Side-chain changes in an antibody Fv modelled against ribonuclease VapC

The target is ribonuclease VapC from Euryarchaeota.

Target sequence: MFLDTSAVIELFLGTEKGKRVLESIKEEEAFISIITYAEVAMWCKREGKDFEIWRENVEKITSVVDLDPQIAYDAANITFEAKQKDKSFGIIDGIILASARSVNQRLITKDKHFEGFSDVVIL

Starting Fv, numbered sequentially along each chain: VH: QVQLQQSGAEVKKPGESLKISCEASGYSFTDYWIGWVRQMPGKGLEWMGIIYPGDSDTRYSPPFQGQVTITADRSITTAYLEWSSLKASDTAMYYCAREGEFPAIGSFDPWGQGTLVTVSS VL: DIQMTQSPDSLAVSLGERATINCESSQTLQAKRVDIIDLAWYQQKPGQPPKLLISWGSFRLSGVPDRFSGSGSGTSFTLTISSLQAEDVAVYYCQQGLNDIYTFGQGTRLEIK

A model of the two together, with the target as the first chain:
């Protein structure tokens, strides 16, 4: 499975949805985008959370997918097509979904503007 | 600052009812499980049960099922532990505790200061 | 229910020496795919609530001194204090949380020799 930033934050907070993510991590390989590091770091600054403790611990249970030119091109294609139906679908959303597809993983997210993709699970 | 503030000590007689409270602050009350833990005088810790205030999903340790009631009031961010009829064997310290954030999922952080309940005739 | 058994019930250790506390579960607490262990360690000093030290078998919480470490696998787990300090005198509890059921060990009293 591939976790977006919204799913990773639920895991960090230990919410009910975060617990469901954790149980899935126990059963199958979990991936995150390198972009999620930046987004969680910003969230930690806003919320007064310790990013380094999070980073050390999450690296024990996830694999990071780097952004490369092929993922960037695929993200642009995904975003362009998705904007035809939902103008709020952004390039970061496209990068996340392209990254998930690059490792043949379904995307796990709280974000409802991913509804309608066959390879996305809404929490 | 995440805090759990419990109600004060209670002195009761057998057969009386009691409801003690745990007021939460500094976090989203509906997003975390809150549990209750008993510590009898000179004894260890015993998990009693847990509630998810977001939907009131409540789970009890088997020895406590039907012996106590755990509830939550979202409007005042408060969890409760209630006895309909106290027994002398209910004399103990009672802690509320929140289920922790990553990596503390499946454990308790923080804890309330405790409520001492004394039941004697 | 999962039974949690600590050993010893009490121990005395000289200042600066290593203290070792053991916990055994009646079932495995270890996840199959990742190194996650559904085990926590708590410190309780007289008149105080328990304090979480270690979660997931070995994950030290923020503000917990480096001398505290957790290890183990399967059904057998250890809390180690590498160099005992005076403020470490307490009762220590292990706890499991598998399947939303929480069970504490009976506790281990640690004293200075």
């Amino acid at each position: 499975m591939f976790l977006d930033t919204s799913a990773v934050i639920e895991l960090f907070l230990g919410t009910e949805k975060g617990k469901r993510v954790l149980e899935s991590i126990k059963e199958e390989e979990a991936f995150i985008s390198i972009i999620t590091y930046a987004e969680v770091a910003m969230w930690c600054k806003r919320e007064g959370k310790d990013f380094e403790i999070w980073r050390e611990n999450v690296e024990k249970i996830t694999s990071v997918v780097d952004l490369d030119p092929q993922i960037a091109y695929d993200a642009a294609n995904i975003t362009f097509e998705a904007k035809q139906k939902d103008k709020s679908f952004g390039i970061i959303d496209g990068i996340i979904l392209a990254s998930a597809r690059s490792v043949n993983q379904r995307l796990i997210t709280k974000d409802k503007h991913f509804e309608g993709f066959s390879d996305v699970v809404i929490l | 600052q995440v805090q759990l503030q419990q109600s004060g000590a209670e002195v009761k007689k057998p057969g009386e009812s009691l409801k003690i409270s745990c007021e939460a602050s500094g976090y989203s009350f509906t997003d975390y499980w809150i549990g209750w833990v008993r510590q009898m005088p000179g004894k260890g810790l015993e998990w009693m049960g847990i509630i998810y205030p977001g939907d009131s999903d409540t789970r009890y340790s088997p020895p406590f099922q039907g012996q106590v009631t755990i509830t939550a009031d979202r409007s005042i961010t408060t969890a409760y532990l209630e006895w309909s009829s106290l027994k002398a064997s209910d004399t103990a310290m009672y802690y509320c505790a929140r289920e922790g954030e990553f990596p503390a999922i499946g454990s308790f952080d923080p804890w309330g200061q405790g409520t001492l309940v004394t039941v004697s005739s | 229910d999962i039974q949690m058994t600590q050993s010893p019930d009490s121990l005395a250790v000289s200042l600066g020496e290593r203290a070792t506390i053991n916990c055994e579960s009646s079932q495995t607490l270890q996840a199959k795919r990742v190194d996650i262990i559904d085990l926590a360690w708590y410190q309780q000093k007289p008149g105080q609530p328990p304090k979480l030290l270690i979660s997931w078998g070995s994950f030290r919480l923020s503000g917990v001194p480096d001398r505290f470490s957790g290890s183990g696998s399967g059904t057998s787990f250890t809390l180690t204090i590498s160099s005992l300090q005076a403020e470490d005198v307490a009762v220590y509890y292990c706890q499991q949380g598998l399947n939303d059921i929480y069970t504490f060990g009976q506790g281990t009293r640690l004293e200075i020799k």

All structures and outcomes described here are computed predictions, and none has been confirmed by experiment.

1. The first variant puts glycine in place of VL Asp38 and asparagine in place of VL Asp100, which form salt bridges with target Lys26 and Lys19, respectively. (Residues without a VH or VL label are the target's.) Following these changes, the complex is predicted to be less stable, and the starting design remains the parent, the best design so far. No reliable pose emerges. Losing charge pairing with the lysines is a plausible cause, though the two changes cannot be separated.

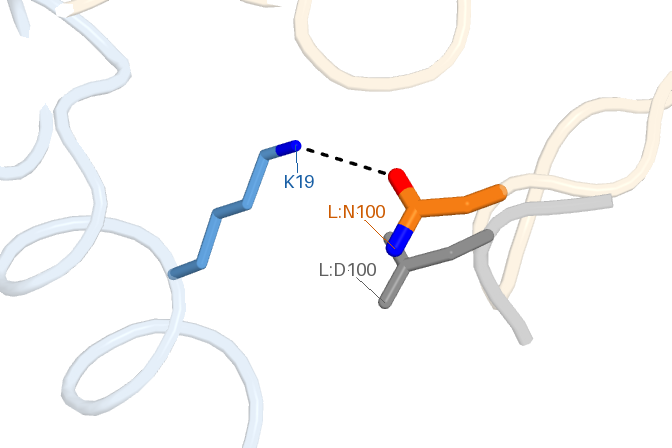
Asparagine in place of VL Asp100 beside Lys19, with the old side chain gray, the new one orange and the target blue. Dashes in these pictures mark polar contacts in a single prediction; only those that persist from model to model count as bonds in the text.

2. Histidine replaces VH Tyr52, which rests against Glu16, and serine replaces VL Ala31, which rests against Lys26. Swapping in this pair is expected to make the Fv a stronger binder, and both are carried forward. The histidine only grazes Glu16, while the serine keeps the Lys26 contact. VL Arg33 gains a backbone hydrogen bond with Lys26, but VH Tyr32 loses its bond to Leu13, so the contacts offer no clear explanation.

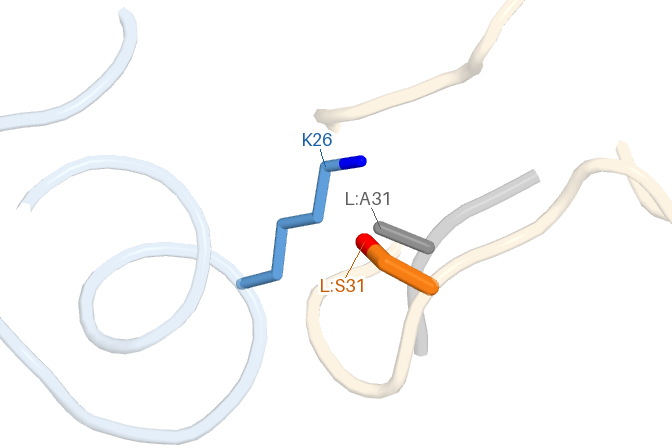
Serine in place of VL Ala31, beside Lys26.

3. Asparagine takes the place of VL Arg33, which hydrogen-bonds to the backbone of Ile25, Lys26 and Ile61 and lies against Lys26 and Glu28. For this change, predicted binding is steady, and the parent is retained. Asparagine keeps the bonds to Ile25 and Lys26, suggesting that a shorter hydrogen-bond donor can serve here without a positive charge.

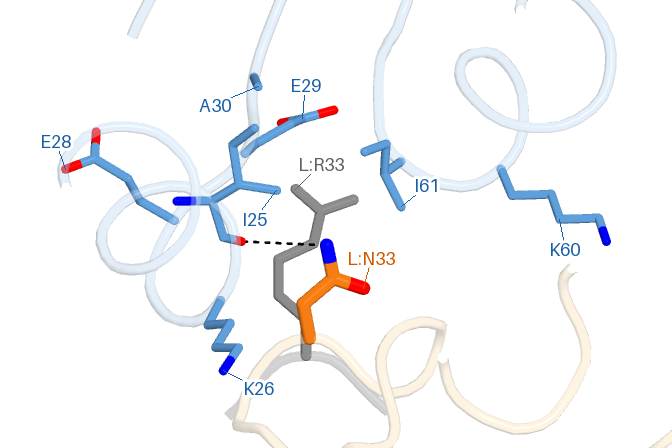
Asparagine in place of VL Arg33, with Ile25, Lys26, Glu28 and Ile61.

4. This variant has glutamate in place of VL Ser31, glutamine in place of VL Ile36 and valine in place of VL Ser62. In the parent, the first touches Lys26, the second touches Ile25, Lys26 and Ile61, and the third bonds to Asp50 and meets Ile53. Modelled binding after these changes is greatly reduced, and none is kept. The pose is uncertain; a polar amide may be ill suited to the two target isoleucines, but that change is not isolated.

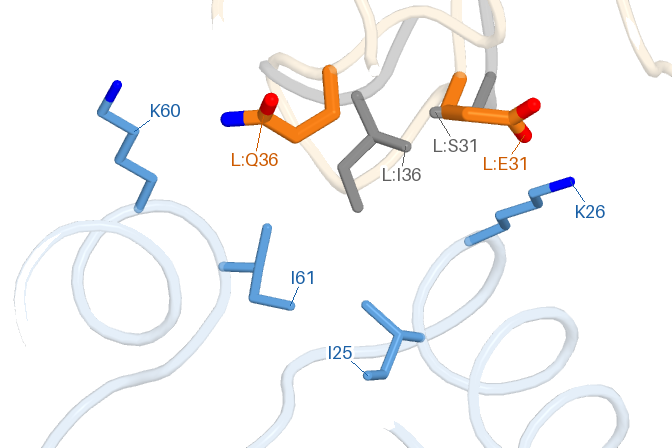
Glutamine in place of VL Ile36 and glutamate in place of VL Ser31, with Ile25, Lys26 and Ile61.

5. Glycine replaces VL Ser62, removing the side chain that bonds to Asp50 and meets Ile53. In this variant, the predicted interaction is preserved, and the parent stands. Glycine makes no consistent contact, so the serine's contacts appear dispensable.

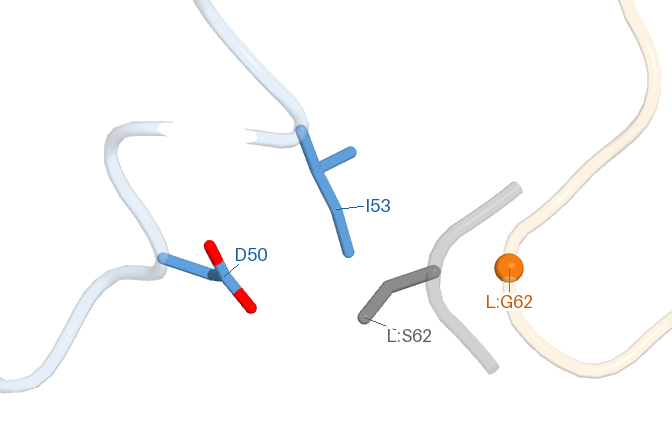
Glycine in place of VL Ser62, with Asp50 and Ile53.

6. Leucine replaces VH His52, which grazes Glu16; valine replaces VH Pro103, which touches Asn57; and isoleucine replaces VL Val34, which has no consistent contact. Following these changes, the modelled complex is far more stable, and it becomes the parent. Leucine settles against Glu16, valine still meets Asn57, and isoleucine reaches Ile25, Lys26 and Ile61. VH Asp31 and VH Tyr32 also gain hydrogen bonds to the target backbone. Fuller nonpolar packing is a likely contributor, although no single change can be credited.

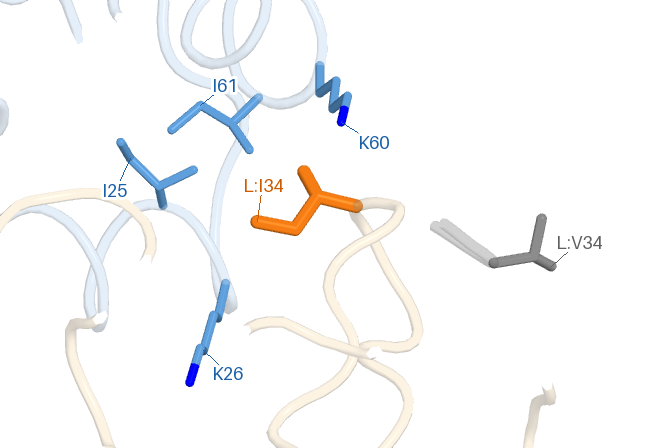
Isoleucine in place of VL Val34 near Ile25, Lys26 and Ile61, with the old binder laid onto the new pose.

7. Alanine replaces VH Asp31, which touches Thr15 and shares a backbone hydrogen bond with Glu16, and leucine replaces VH Gly100, which skims Gly14. Swapping in both is predicted to leave a much weaker binder, so the parent stays. The variant cannot be placed reliably on the target, and this result alone does not show which change is responsible.

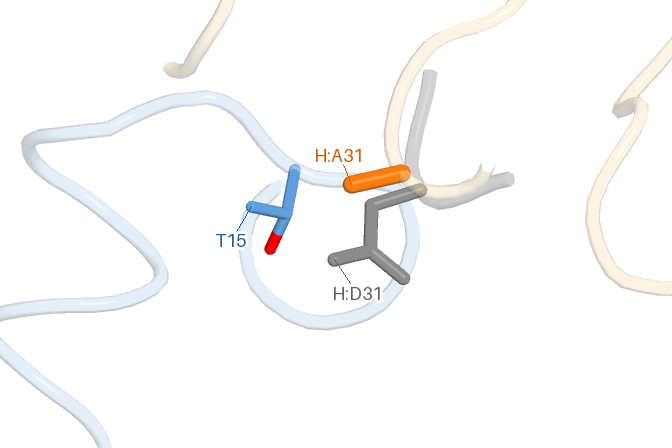
Alanine in place of VH Asp31 near Thr15, with the variant laid onto the earlier design's pose.

8. Leucine in place of VH Gly100, next to Gly14, is now the only change. Predicted binding is far lower, and the glycine is retained. Again no dependable pose results. This CDR-H3 position may lack room for leucine or need a backbone shape that favors glycine. The leucine could account for the previous result, leaving the alanine's effect unknown.

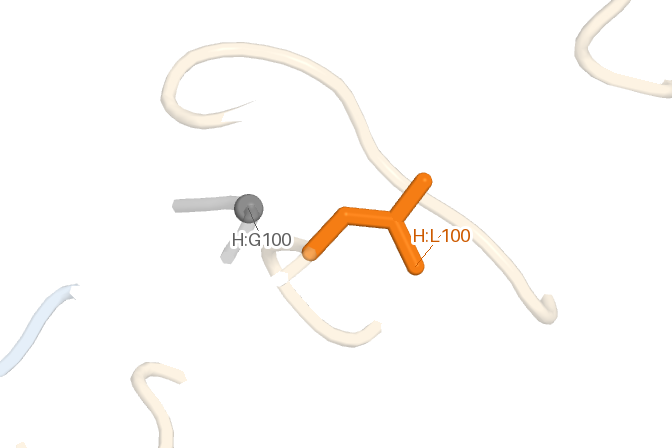
Leucine in place of VH Gly100, with no target residue close enough to be drawn.

9. Isoleucine replaces VL Arg33, which in this parent bonds to the backbone of Ile25 and Glu28 and lies along Glu28 and Glu29. Glutamate also replaces VL Asp38, the salt-bridge partner of Lys26. Computed binding after these changes is reduced, and neither is kept. The salt bridge survives, whereas isoleucine touches Glu27 and Glu28 without hydrogen bonding. The lost bonds seem the likelier cause, though the longer acid may contribute.

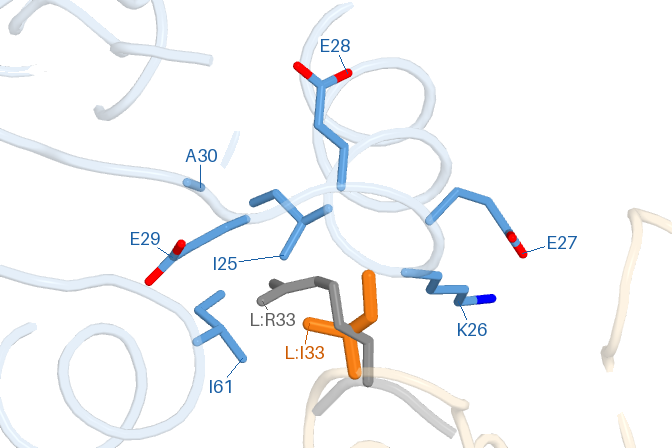
Isoleucine in place of VL Arg33, with Ile25, Glu27, Glu28 and Glu29.

10. Aspartate replaces VH Glu101, which touches Leu13, and another aspartate replaces VL Arg33, the donor to Ile25 and Glu28. Tryptophan takes the place of VH Phe102, which sits among Leu11, Phe12, Asn57, Val58 and Ile61. In this variant, the predicted interaction is greatly weakened, and the parent stands. VH Asp101 makes only glancing contacts, VL Asp33 disengages, and tryptophan loses Ile61 and a backbone bond with Phe12. The indole may fit poorly, and the target's Glu27 to Glu29 stretch may repel VL Asp33.

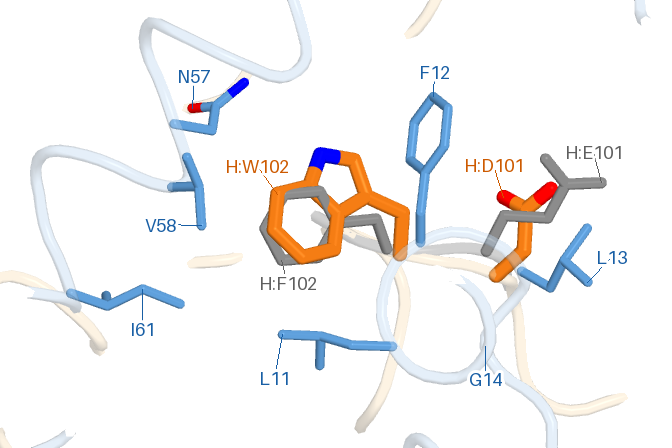
Tryptophan in place of VH Phe102 and aspartate in place of VH Glu101, with Leu11, Phe12, Leu13 and Ile61.

11. Tyrosine replaces VL Arg33, with its bonds to Ile25 and Glu28, and glycine replaces VL Asp100, which pairs with Lys19 but lies near the like-charged Glu23. Following these changes, the complex is predicted to be less stable, and neither is adopted. Tyrosine leans on Glu27 and Glu28 without hydrogen bonds, and glycine scarcely reaches Lys19. Either loss could matter.

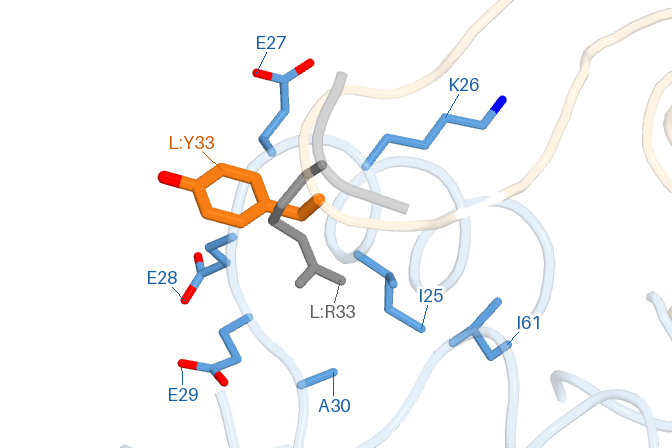
Tyrosine in place of VL Arg33, with Ile25, Glu27 and Glu28.

12. Tyrosine in place of VL Arg33, the donor to Ile25 and Glu28, is next made alone. Swapping it in is expected to leave a weaker binder, so arginine stays. The ring again touches Glu27 and Glu28 but bonds to neither backbone site. Since asparagine keeps the Ile25 bond and is tolerated in an earlier parent, that bond probably matters more than charge or bulk.

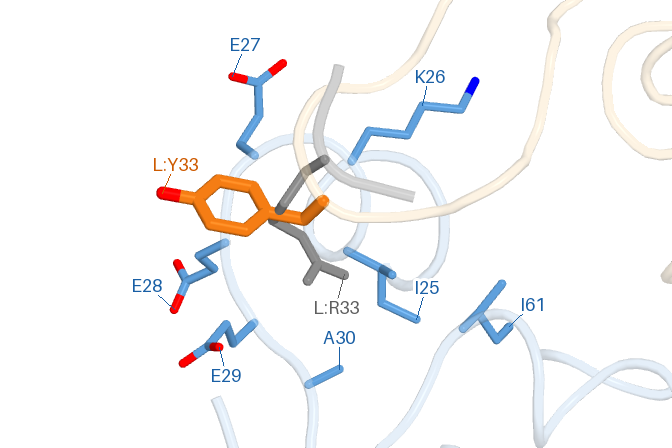
Tyrosine in place of VL Arg33, with the Ile25 to Ala30 stretch and Ile61.

13. Threonine replaces VH Phe102, which spans the patch from Leu11 and Phe12 to Val58 and Ile61. Glycine replaces VL Arg33, bonded to Ile25 and Glu28, and leucine replaces VL Phe59, which touches Asn57. For this combination, modelled binding is far lower, and the parent is retained. Threonine holds only Phe12, glycine makes just a backbone bond with Lys26, and leucine brushes Lys60. The three smaller residues probably give up too much contact between them.

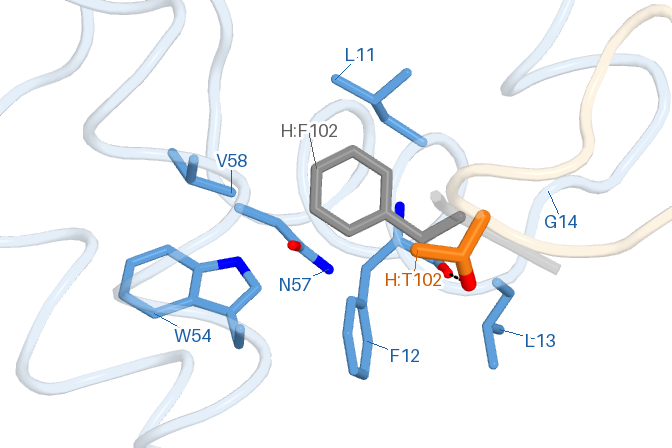
Threonine in place of VH Phe102, with Leu11, Phe12, Asn57 and Val58.

14. Asparagine takes the place of VH Tyr32, which bonds to the Leu13 backbone and covers Leu13, Gly14 and Thr15. Predicted binding after this change is greatly improved, and the variant becomes the parent. Asparagine touches Thr15 and bonds to its backbone. VH Trp33 gains a hydrogen bond to Glu16, VH Phe102 forms a backbone bond with Leu11, and VL Trp56 meets Asn57. The compact amide may let the heavy-chain loops seat more closely against this target loop.

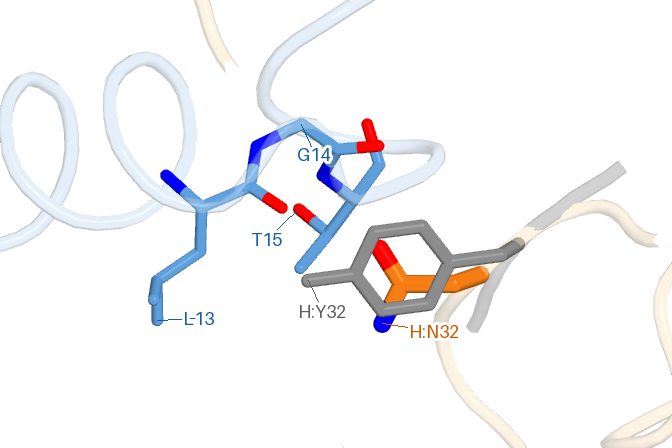
Asparagine in place of VH Tyr32, with Leu13, Gly14 and Thr15.

15. Tyrosine replaces VH Asp31, which contacts Thr15 and the Glu16 backbone, and leucine replaces VL Ser31, which now only brushes Lys26. In this variant, the computed interaction is greatly weakened, and neither change is kept. With no trustworthy pose, contacts cannot explain the result, although either larger side chain might crowd the interface.

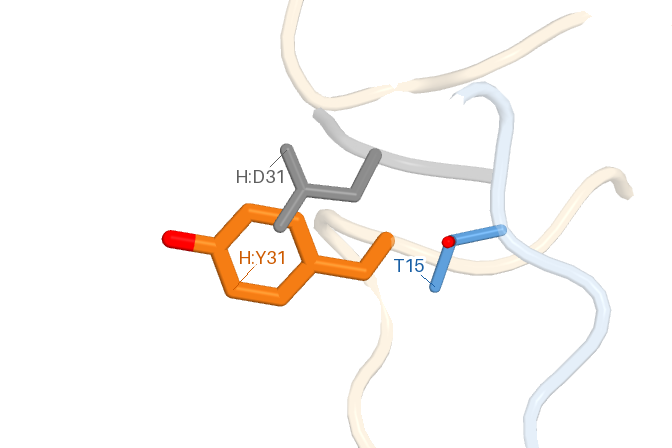
Tyrosine in place of VH Asp31, beside Thr15.

16. Glutamine replaces both VH Glu101, which touches Leu13, and VL Leu98, which skims Lys26. Leucine replaces VH Phe102, now surrounded by Leu11, Phe12, Trp54, Asn57, Val58 and Ile61. Following these changes, the modelled complex is far less stable, and the parent stands. VH Gln101 adds a bond to the Leu13 backbone, VL Gln98 makes no lasting contact, and VH Leu102 misses Val58 and Ile61. Incomplete filling of that hydrophobic patch is a reasonable but unisolated explanation.

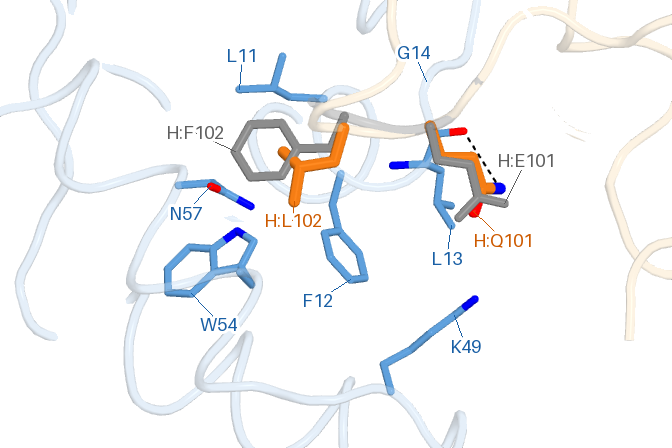
Leucine in place of VH Phe102 and glutamine in place of VH Glu101, with Leu11, Phe12, Leu13 and Trp54.

17. Asparagine takes the place of VH Trp33, which lies against Glu16 and hydrogen-bonds to it. Swapping it in is predicted to leave a weaker binder, so tryptophan is retained. The asparagine merely grazes Lys19, and neighbouring VH Asn32 shifts its bonding from Thr15 to Leu13 and Gly14. The indole seems to supply both reach and packing surface that the short amide lacks.

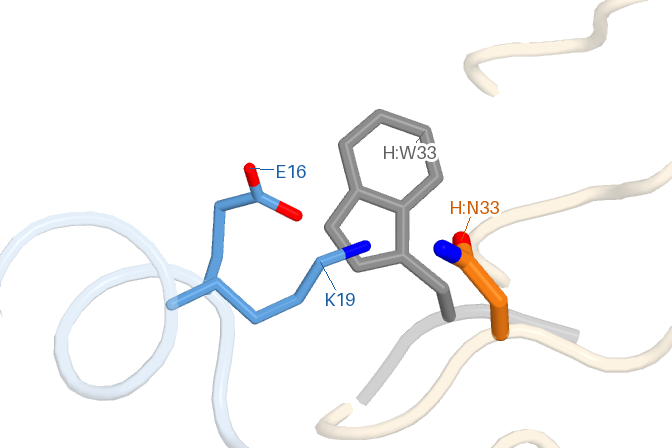
Asparagine in place of VH Trp33, with Glu16 and Lys19.

The best design overall is variant 14, which has a confidently modelled interface and is predicted to bind far better than the starting Fv. Its new residues are VH Asn32, VH Leu52, VH Val103, VL Ser31 and VL Ile34.

Final sequence: VH: QVQLQQSGAEVKKPGESLKISCEASGYSFTDNWIGWVRQMPGKGLEWMGIILPGDSDTRYSPPFQGQVTITADRSITTAYLEWSSLKASDTAMYYCAREGEFVAIGSFDPWGQGTLVTVSS VL: DIQMTQSPDSLAVSLGERATINCESSQTLQSKRIDIIDLAWYQQKPGQPPKLLISWGSFRLSGVPDRFSGSGSGTSFTLTISSLQAEDVAVYYCQQGLNDIYTFGQGTRLEIK

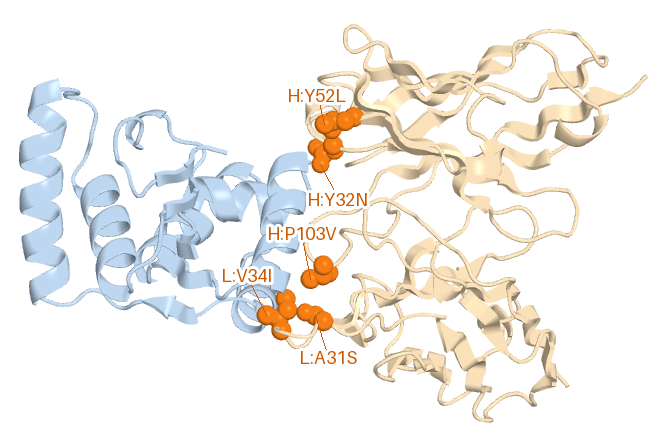
The whole final complex, with the target pale blue, the binder pale orange and the side chains that differ from the start as orange spheres.

Against this target, the predictions favor a hydrophobic centre flanked by hydrogen bonds to the backbone. Phenylalanine at VH 102 spans the patch formed by Leu11, Phe12, Trp54, Val58 and Ile61, while isoleucine at VL 34 covers Ile25 and Ile61. On one flank, single changes support asparagine at VH 32 for Thr15, tryptophan at VH 33 for Glu16, and glycine at VH 100. On the other, they support a donor such as arginine or asparagine at VL 33 for the Ile25 backbone. Acidic residues at VH 99 and VL 100 pair with Lys19, and one at VL 38 pairs with Lys26, although their individual worth is untested. VL 62 appears to need no side chain.

The predictions most directly disfavor leucine at VH 100, asparagine at VH 33 and tyrosine at VL 33. On the less direct evidence of combined changes, they also argue against resizing VH Phe102, removing the light-chain acids that face the lysines, making VL Ile36 polar, and enlarging position 31 in both chains together.